# Minibinder against a bacterial protein-tyrosine-phosphatase

The target is a bacterial protein-tyrosine-phosphatase, from a family of enzymes that remove phosphate groups from tyrosines. The chain used here may be one domain of the full protein.

Target sequence: MKSFLFVCLGNICRSPTAEAVFKFQAKQAGYDFKVSSAGTGAWHEGEPPDERSIKAGMKRGYDFQGQISRKISQKDFLEYDYILAMDKSNYQDLIMMCPEYLVPKISLFLNFSTGSRLDEVPDPYYGGKDGFNDVLDLIEQASEGLILSLN

The site combines helix and loop surface. One part is formed by T40 and W43, which sit in loops. Next to it is the stretch K71, I72 and S73, running into a helix that carries Q74 and L78. The third part runs from D93 through I95, M96 and M97, then C98 and P99, to E100 and Y101. The surface is therefore mixed: greasy and aromatic side chains (W43, M96, M97, Y101) lie among charged ones (K71, D93, E100).

The structures and the binding outcomes below are all computed; nobody has measured an affinity for any of these designs.

The binder is a 79-residue minibinder that meets the target with two helices.

Starting binder sequence: DLERLLESLERDLEKLTERSARNIAELKERLRESSDPRERRRLIRMMKNEVRSYREMAIEMVEVYIKEGEEILEAEAAR

Computed backbone of the complex, before any changes:
């Protein structure tokens, strides 16, 4: 059984959305994967996902139930087969925390997108309302591409 | 081999330490610039969390490398 960890800074906007979207799409494709998310920072530890991310995702049928922000741990680098960074800053943070021999598990999430010109999921936290839908579109594309790459 | 594994541990601990030092330096700069007591208390709390997180990750990383080293020794003994 394959396992996937989505990682952003705060684990309240981008990575919880990626977790919810990928979990849904994987089930639709007939997969039962271990899926979670975490943050490189501890700023929002213990908080649920950002309400704006939840609202945008729920309109498309995604489930955020039970998600609580957490900081990535060394155990995560061992337990997950795929560690997917939302942006290059997240990627660099992960490289600095990860045992060198486990680094090959880490990649940029948007590298799996087949149609996107962007290689990073922008942080919508300080942006306007449209930013959350734009992030969701990017996440859906990359998630679809990731699922296709598995077979 | 064990020698290369230990060199990797040394490099990884240096990276982890560098990241934590950078994060603390950024929080110290923000604290220097802030006069709001609530923001100052929040920044101090974040610094404490960063130190705690660093200690936990460093200990866990050493444990990961110890387990990997034990597996190498077992594999070498089986040959």

On helix 1, R11 forms a salt bridge with the target's E100, K15 and E18 rest against M96, and R19 pairs with D93. On helix 2, M46 covers W43, S53 hydrogen-bonds to K71, M57 sits on Q74 and M97, and Y65 lies against P99 and Y101. Each mutant below is compared with the baseline, meaning the best design so far.

## M to Q at position 57

Changing M to Q at position 57 likely makes the binder neither tighter nor looser than the baseline, which stays as it is. M57 is on helix 2, where it packs against the target's Q74 and M97. Q57 keeps the contact with M97 and adds side-chain hydrogen bonds to Q74 and to the backbone of I72. Elsewhere, a backbone hydrogen bond between the binder's L16 and the target's M96 disappears. Polar gains and lost contacts may roughly cancel.

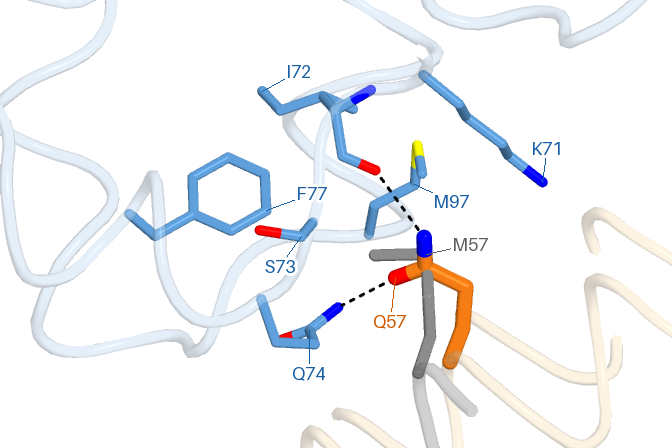
M to Q at position 57, with the target's I72, Q74 and M97 among the residues drawn; the old side chain is gray, the new one orange and the target blue. Each close-up shows one of several predicted models, with close polar atoms joined by dashes; only those that persist from model to model count as bonds in the text.

## S to A at position 53, with M to R at position 57

Under this double mutant, interaction with the target is predicted to be strongly disfavoured, and the baseline is kept. In the baseline, S53 hydrogen-bonds to the target's K71 and packs against it, while M57 covers Q74 and M97. For the mutant, the model gives no trustworthy placement of either new side chain, so there are no new contacts to read. Alanine cannot make the serine's side-chain hydrogen bond, which may be part of the problem. The two changes come together, so their shares cannot be separated.

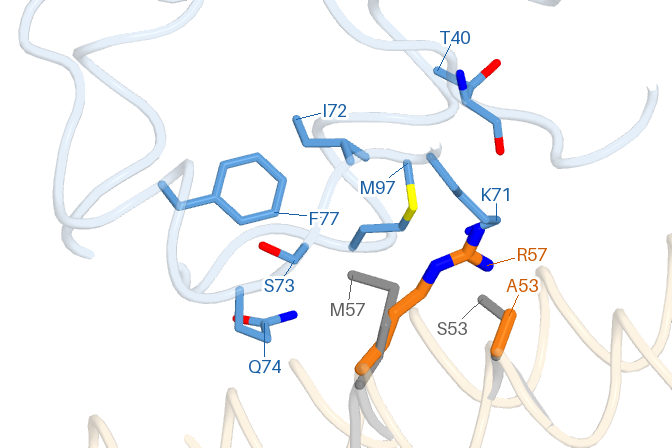
S to A at position 53 and M to R at position 57, laid onto the earlier design's pose, near the target's K71, Q74 and M97.

## N to L at position 49

If N were changed to L at position 49, binding to the target would probably be improved, and this mutant becomes the baseline. The position is on helix 2, on the side of the site where the target's W43 lies. Neither N49 nor L49 holds a steady contact with the target in the models, so the contacts do not explain the gain. A greasy side chain near a tryptophan is plausible chemistry, but that is only a guess here.

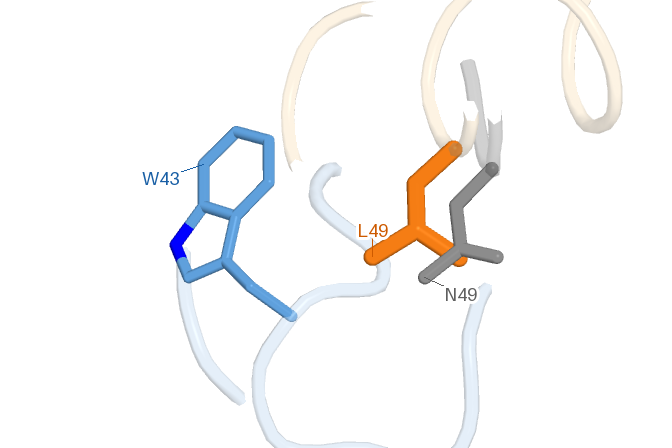
N to L at position 49, with the target's W43.

## L to M at position 16, with E to R at position 18

This pair of changes likely leaves the binder about as tight as the baseline, which is kept. Both positions are on helix 1. M16 does what L16 does: it packs on the target's M97, and its backbone hydrogen-bonds to that of M96. E18 rests on M96, whereas R18 only grazes it. Nearby, K15 gains a hydrogen bond to the backbone of I95, L49 now reaches W43, and M61 touches P99. Leucine and methionine are both greasy and similar in size, which fits the unchanged contacts at position 16.

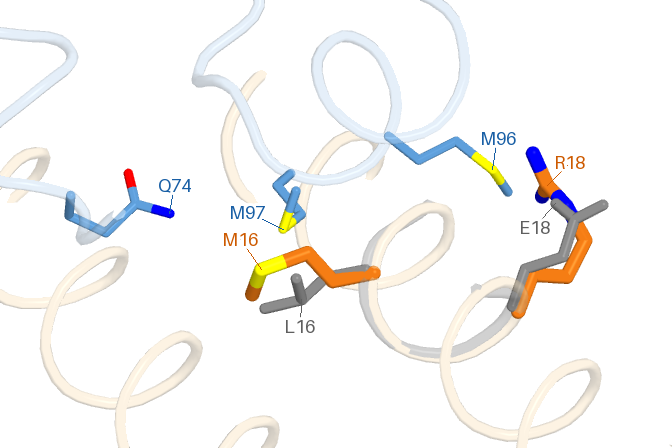
L to M at position 16 and E to R at position 18, near the target's M96 and M97.

## M to Q at position 57, with E to R at position 68

With both changes made, interaction with the target is predicted to be favoured, and the mutant becomes the baseline. Q57 again trades packing for hydrogen bonds: M57 touches S73, Q74 and M97, while Q57 bonds to Q74 and to the backbone of I72 and still packs on M97. Further along helix 2, E68 only just reaches the target's Y101, whereas R68 lies firmly against it. Some contacts are lost on helix 1, including the backbone hydrogen bond from L16 to M96.

M to Q at position 57 alone is predicted to be neutral in the starting design. That makes R68 a candidate for the gain, since arginine can stack well on an aromatic ring. The earlier test uses a different baseline, however, and E to R at position 68 is not tried alone.

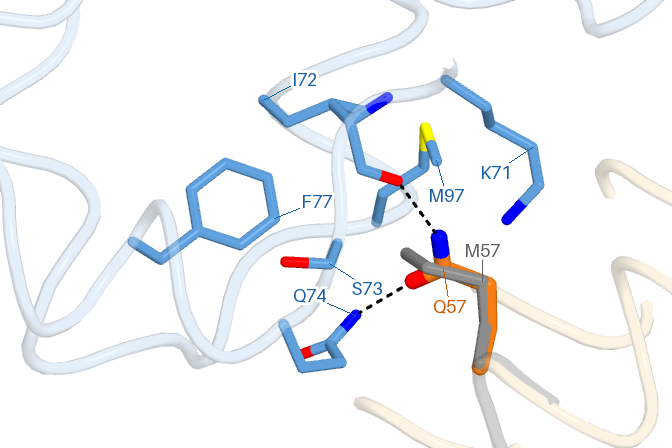
M to Q at position 57, with the target's I72, Q74 and M97.

## R to F at position 19, with R to K at position 52 and Y to H at position 54

If these three changes were made together, binding would probably be improved, and the triple mutant becomes the baseline. R19, on helix 1, forms a salt bridge with the target's D93, hydrogen-bonds to the backbone of T40, and packs on M96 and M97. F19 gives up both polar links but stays packed against D93, M96 and M97. Positions 52 and 54, on helix 2, have no steady target contact before or after. An aromatic ring suits the two methionines, which may outweigh the lost salt bridge, but the other two changes could also contribute.

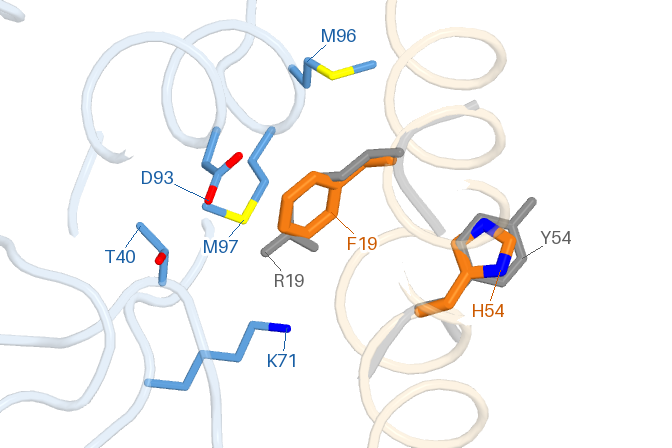
R to F at position 19 and Y to H at position 54, with the target's D93, M96 and M97.

## Y to L at position 65

Changing Y to L at position 65 likely makes a looser binder than the baseline, which is kept. Y65 sits on helix 2 and packs on the target's P99 and Y101. L65 still touches Y101 but loses P99. The backbone hydrogen bond from L16 to M96 returns, yet the prediction is still worse. Leucine is smaller and lacks the aromatic ring, so it probably covers this patch less well.

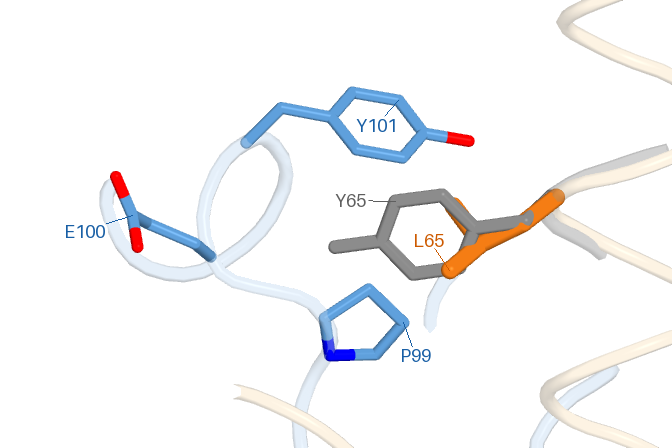
Y to L at position 65, with the target's P99 and Y101.

## K to L at position 15, with E to A at position 33

Under this double mutant, interaction with the target is predicted to be essentially unaffected, and the baseline stays. K15, on helix 1, packs on the target's M96, and L15 does the same. E33, towards the end of that helix, has no steady target contact, and neither does A33. The contact with M96 seems not to depend on the lysine's charge.

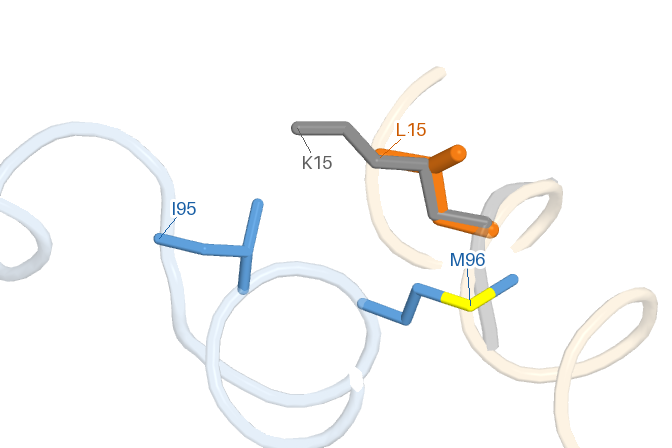
K to L at position 15, with the target's I95 and M96.

## E to R at position 29

If E were changed to R at position 29, binding would probably be left as it is, and the baseline is kept. The position is on helix 1, away from the target, and neither side chain makes a steady contact. Even a full reversal of charge appears to matter little here, presumably because no target residue is close.

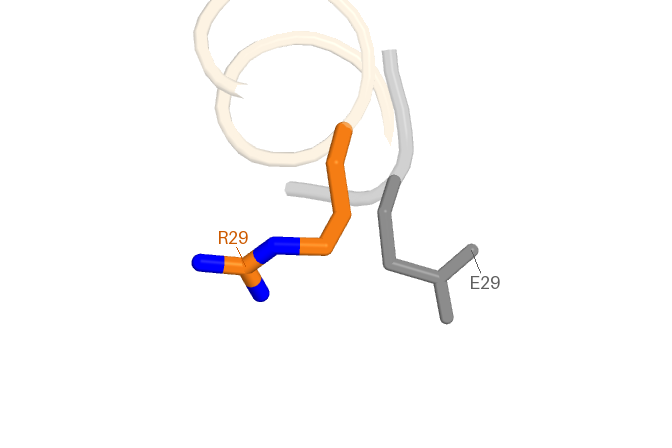
E to R at position 29, with no target residue close enough to be drawn.

## I to G at position 66

Changing I to G at position 66 likely makes the binder neither tighter nor looser, so the baseline stays. This residue follows Y65 on helix 2 but has no steady contact with the target, and G66 has none either. The predicted neutrality concerns binding only. Glycine generally loosens helices, and the contacts say nothing about whether the binder folds as well.

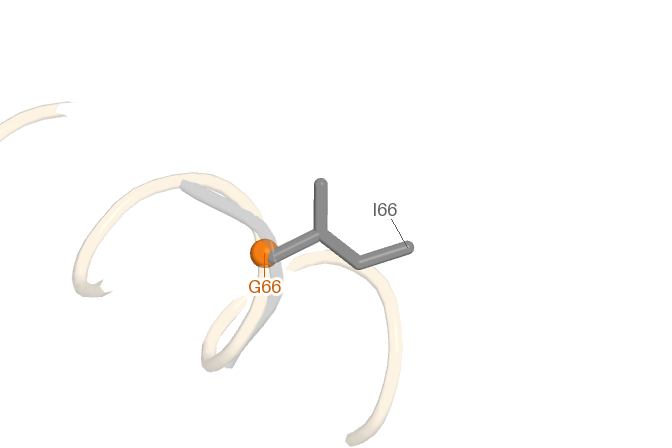
I to G at position 66, with no target residue close enough to be drawn.

## S to A at position 8

With A in place of S at position 8, interaction with the target is predicted to be much the same, and the baseline is kept. S8, near the start of helix 1, hydrogen-bonds to the target's E100. A8 has no side-chain group to do this and only brushes against E100. The hydrogen bond seems to add little to the prediction, perhaps because R11 also engages E100.

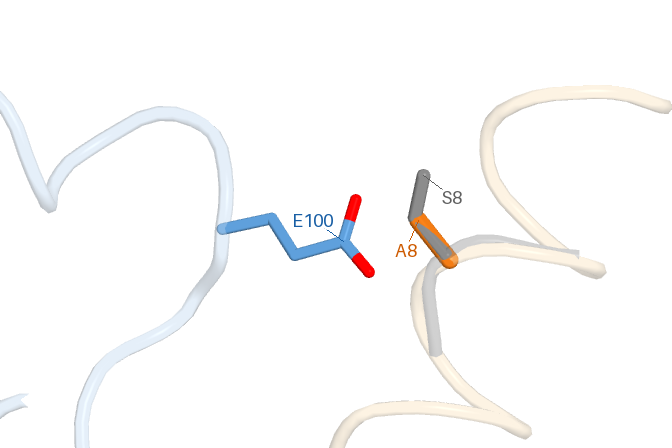
S to A at position 8, with the target's E100.

## E to R at position 50, with S to K at position 53 and R to D at position 68

If these three changes were made, binding would probably be badly compromised, and the baseline stays. All three positions are on helix 2. In the baseline, E50 lies at the edge of contact with the target's W43 and K71, S53 hydrogen-bonds to K71, and R68 packs on Y101. In the mutant, none of the three new side chains can be placed with confidence. R50 and K53 would bring positive charge towards the positively charged K71, a likely source of repulsion. D68 also removes the arginine from Y101, and the blame cannot be divided among the three.

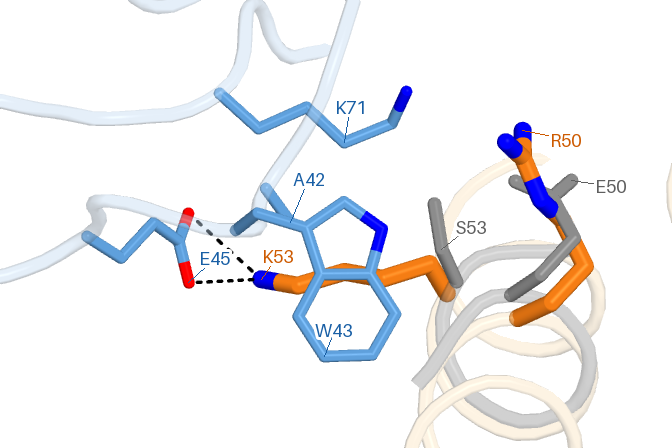
E to R at position 50 and S to K at position 53, with the target's W43, E45 and K71.

## M to A at position 46

Changing M to A at position 46 likely leaves the binder as tight as the baseline, which is kept. M46, on helix 2, packs on the target's W43. A46 is much smaller but still touches the tryptophan, and the binder's R42 now packs there too. That extra contact may make up for the lost bulk.

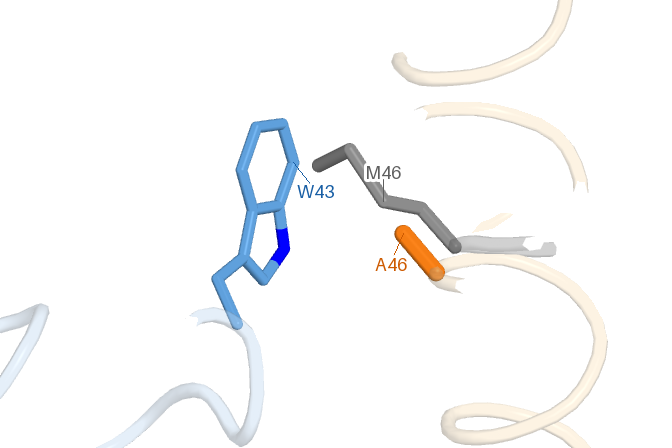
M to A at position 46, with the target's W43.

## K to L at position 15

Under this single mutant, interaction with the target is predicted to be unaffected, and the baseline stays. L15 packs on the target's M96 just as K15 does. This matches the earlier double mutant and shows that the result does not rely on A33. Both side chains are long enough to cover the methionine, which may be what counts.

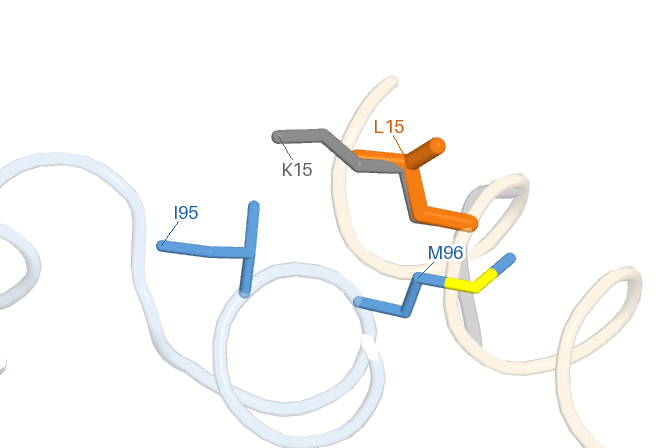
K to L at position 15 on its own, with the target's I95 and M96.

## M to I at position 47

If M were changed to I at position 47, binding would probably be untouched, and the baseline is kept. The position is next to M46 on helix 2, yet neither M47 nor I47 has a steady target contact. One greasy residue replaces another away from the interface, so little change is to be expected.

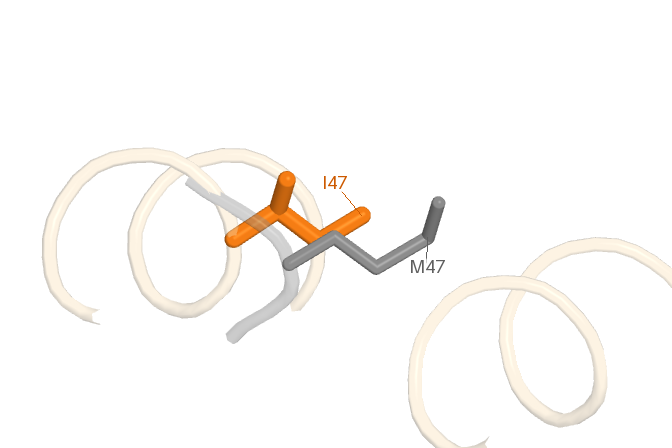
M to I at position 47, with no target residue close enough to be drawn.

## R to E at position 11, with M to Y at position 61 and Y to I at position 65

This triple mutant is likely a looser binder than the baseline, which stays. R11, on helix 1, forms a salt bridge with the target's E100; E11 has no steady contact and carries the same charge as E100. On helix 2, Y61 keeps the packing on Q74 and adds P99, but I65 only skims P99 and Y101, where Y65 packs on both. L5 gains a contact with Y101, and the L16 backbone hydrogen bond to M96 returns. The losses at 11 and 65 probably outweigh these gains, though the changes are not separated.

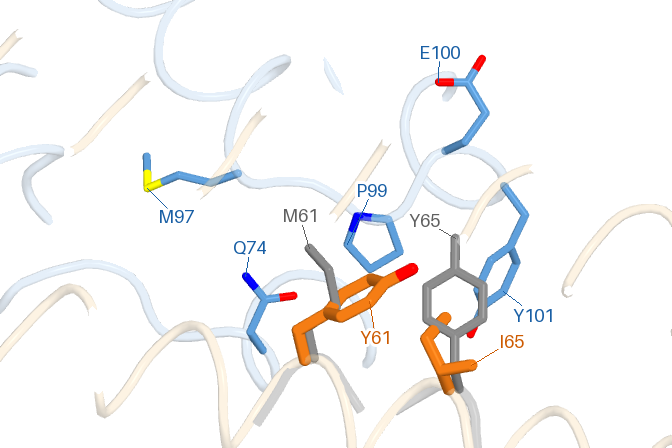
M to Y at position 61 and Y to I at position 65, with the target's Q74, P99 and Y101.

## The best design

The best design is the triple mutant with F19, K52 and H54, which also carries L49, Q57 and R68 from earlier rounds. It is predicted to bind far better than the starting design, and its modelled interface is confident. The binder's R22 now forms a salt bridge with the target's D93, the residue R19 used to pair with.

Best binder sequence: DLERLLESLERDLEKLTEFSARNIAELKERLRESSDPRERRRLIRMMKLEVKSHREQAIEMVEVYIKRGEEILEAEAAR

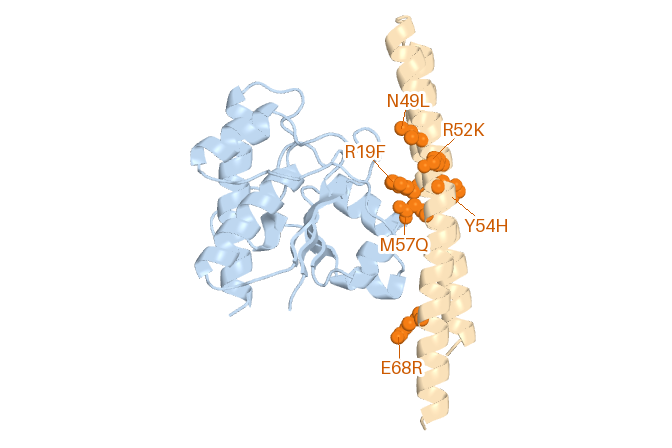
The whole final complex, with the target pale blue, the binder pale orange and the side chains that differ from the start as orange spheres.

## What this target wants from a binder

The predictions favor an aromatic side chain at position 65, against the target's P99 and Y101. Leucine there is predicted to be worse on its own, and isoleucine appears in a mutant that is also worse. Next to it, arginine at position 68 packs on Y101 and belongs to an improved pair, while aspartate belongs to a much poorer triple.

Near K71, the small polar serine at position 53 is the safe choice. Alanine and lysine both appear only in strongly disfavoured combinations, so the case for serine is suggestive rather than proven. Piling positive charge next to K71 is best avoided. At position 57, methionine and glutamine both work: one packs, the other hydrogen-bonds to Q74 and the I72 backbone. Arginine is doubtful there, having been tried only alongside A53.

The methionine patch, M96 and M97, accepts greasy side chains. Phenylalanine at position 19 is part of an improved triple, and position 15 takes lysine or leucine equally well. Opposite E100, a positive charge at position 11 makes sense, and a negative one is best avoided, although glutamate there is tested only in company. The serine at position 8 appears dispensable.

Around W43, position 46 tolerates alanine as well as methionine, and leucine at position 49 is predicted to help for reasons the contacts do not show. Positions 29, 47 and 66 do not touch the target, and the single changes tried there are predicted to be neutral, which leaves them open to choices made for folding or solubility.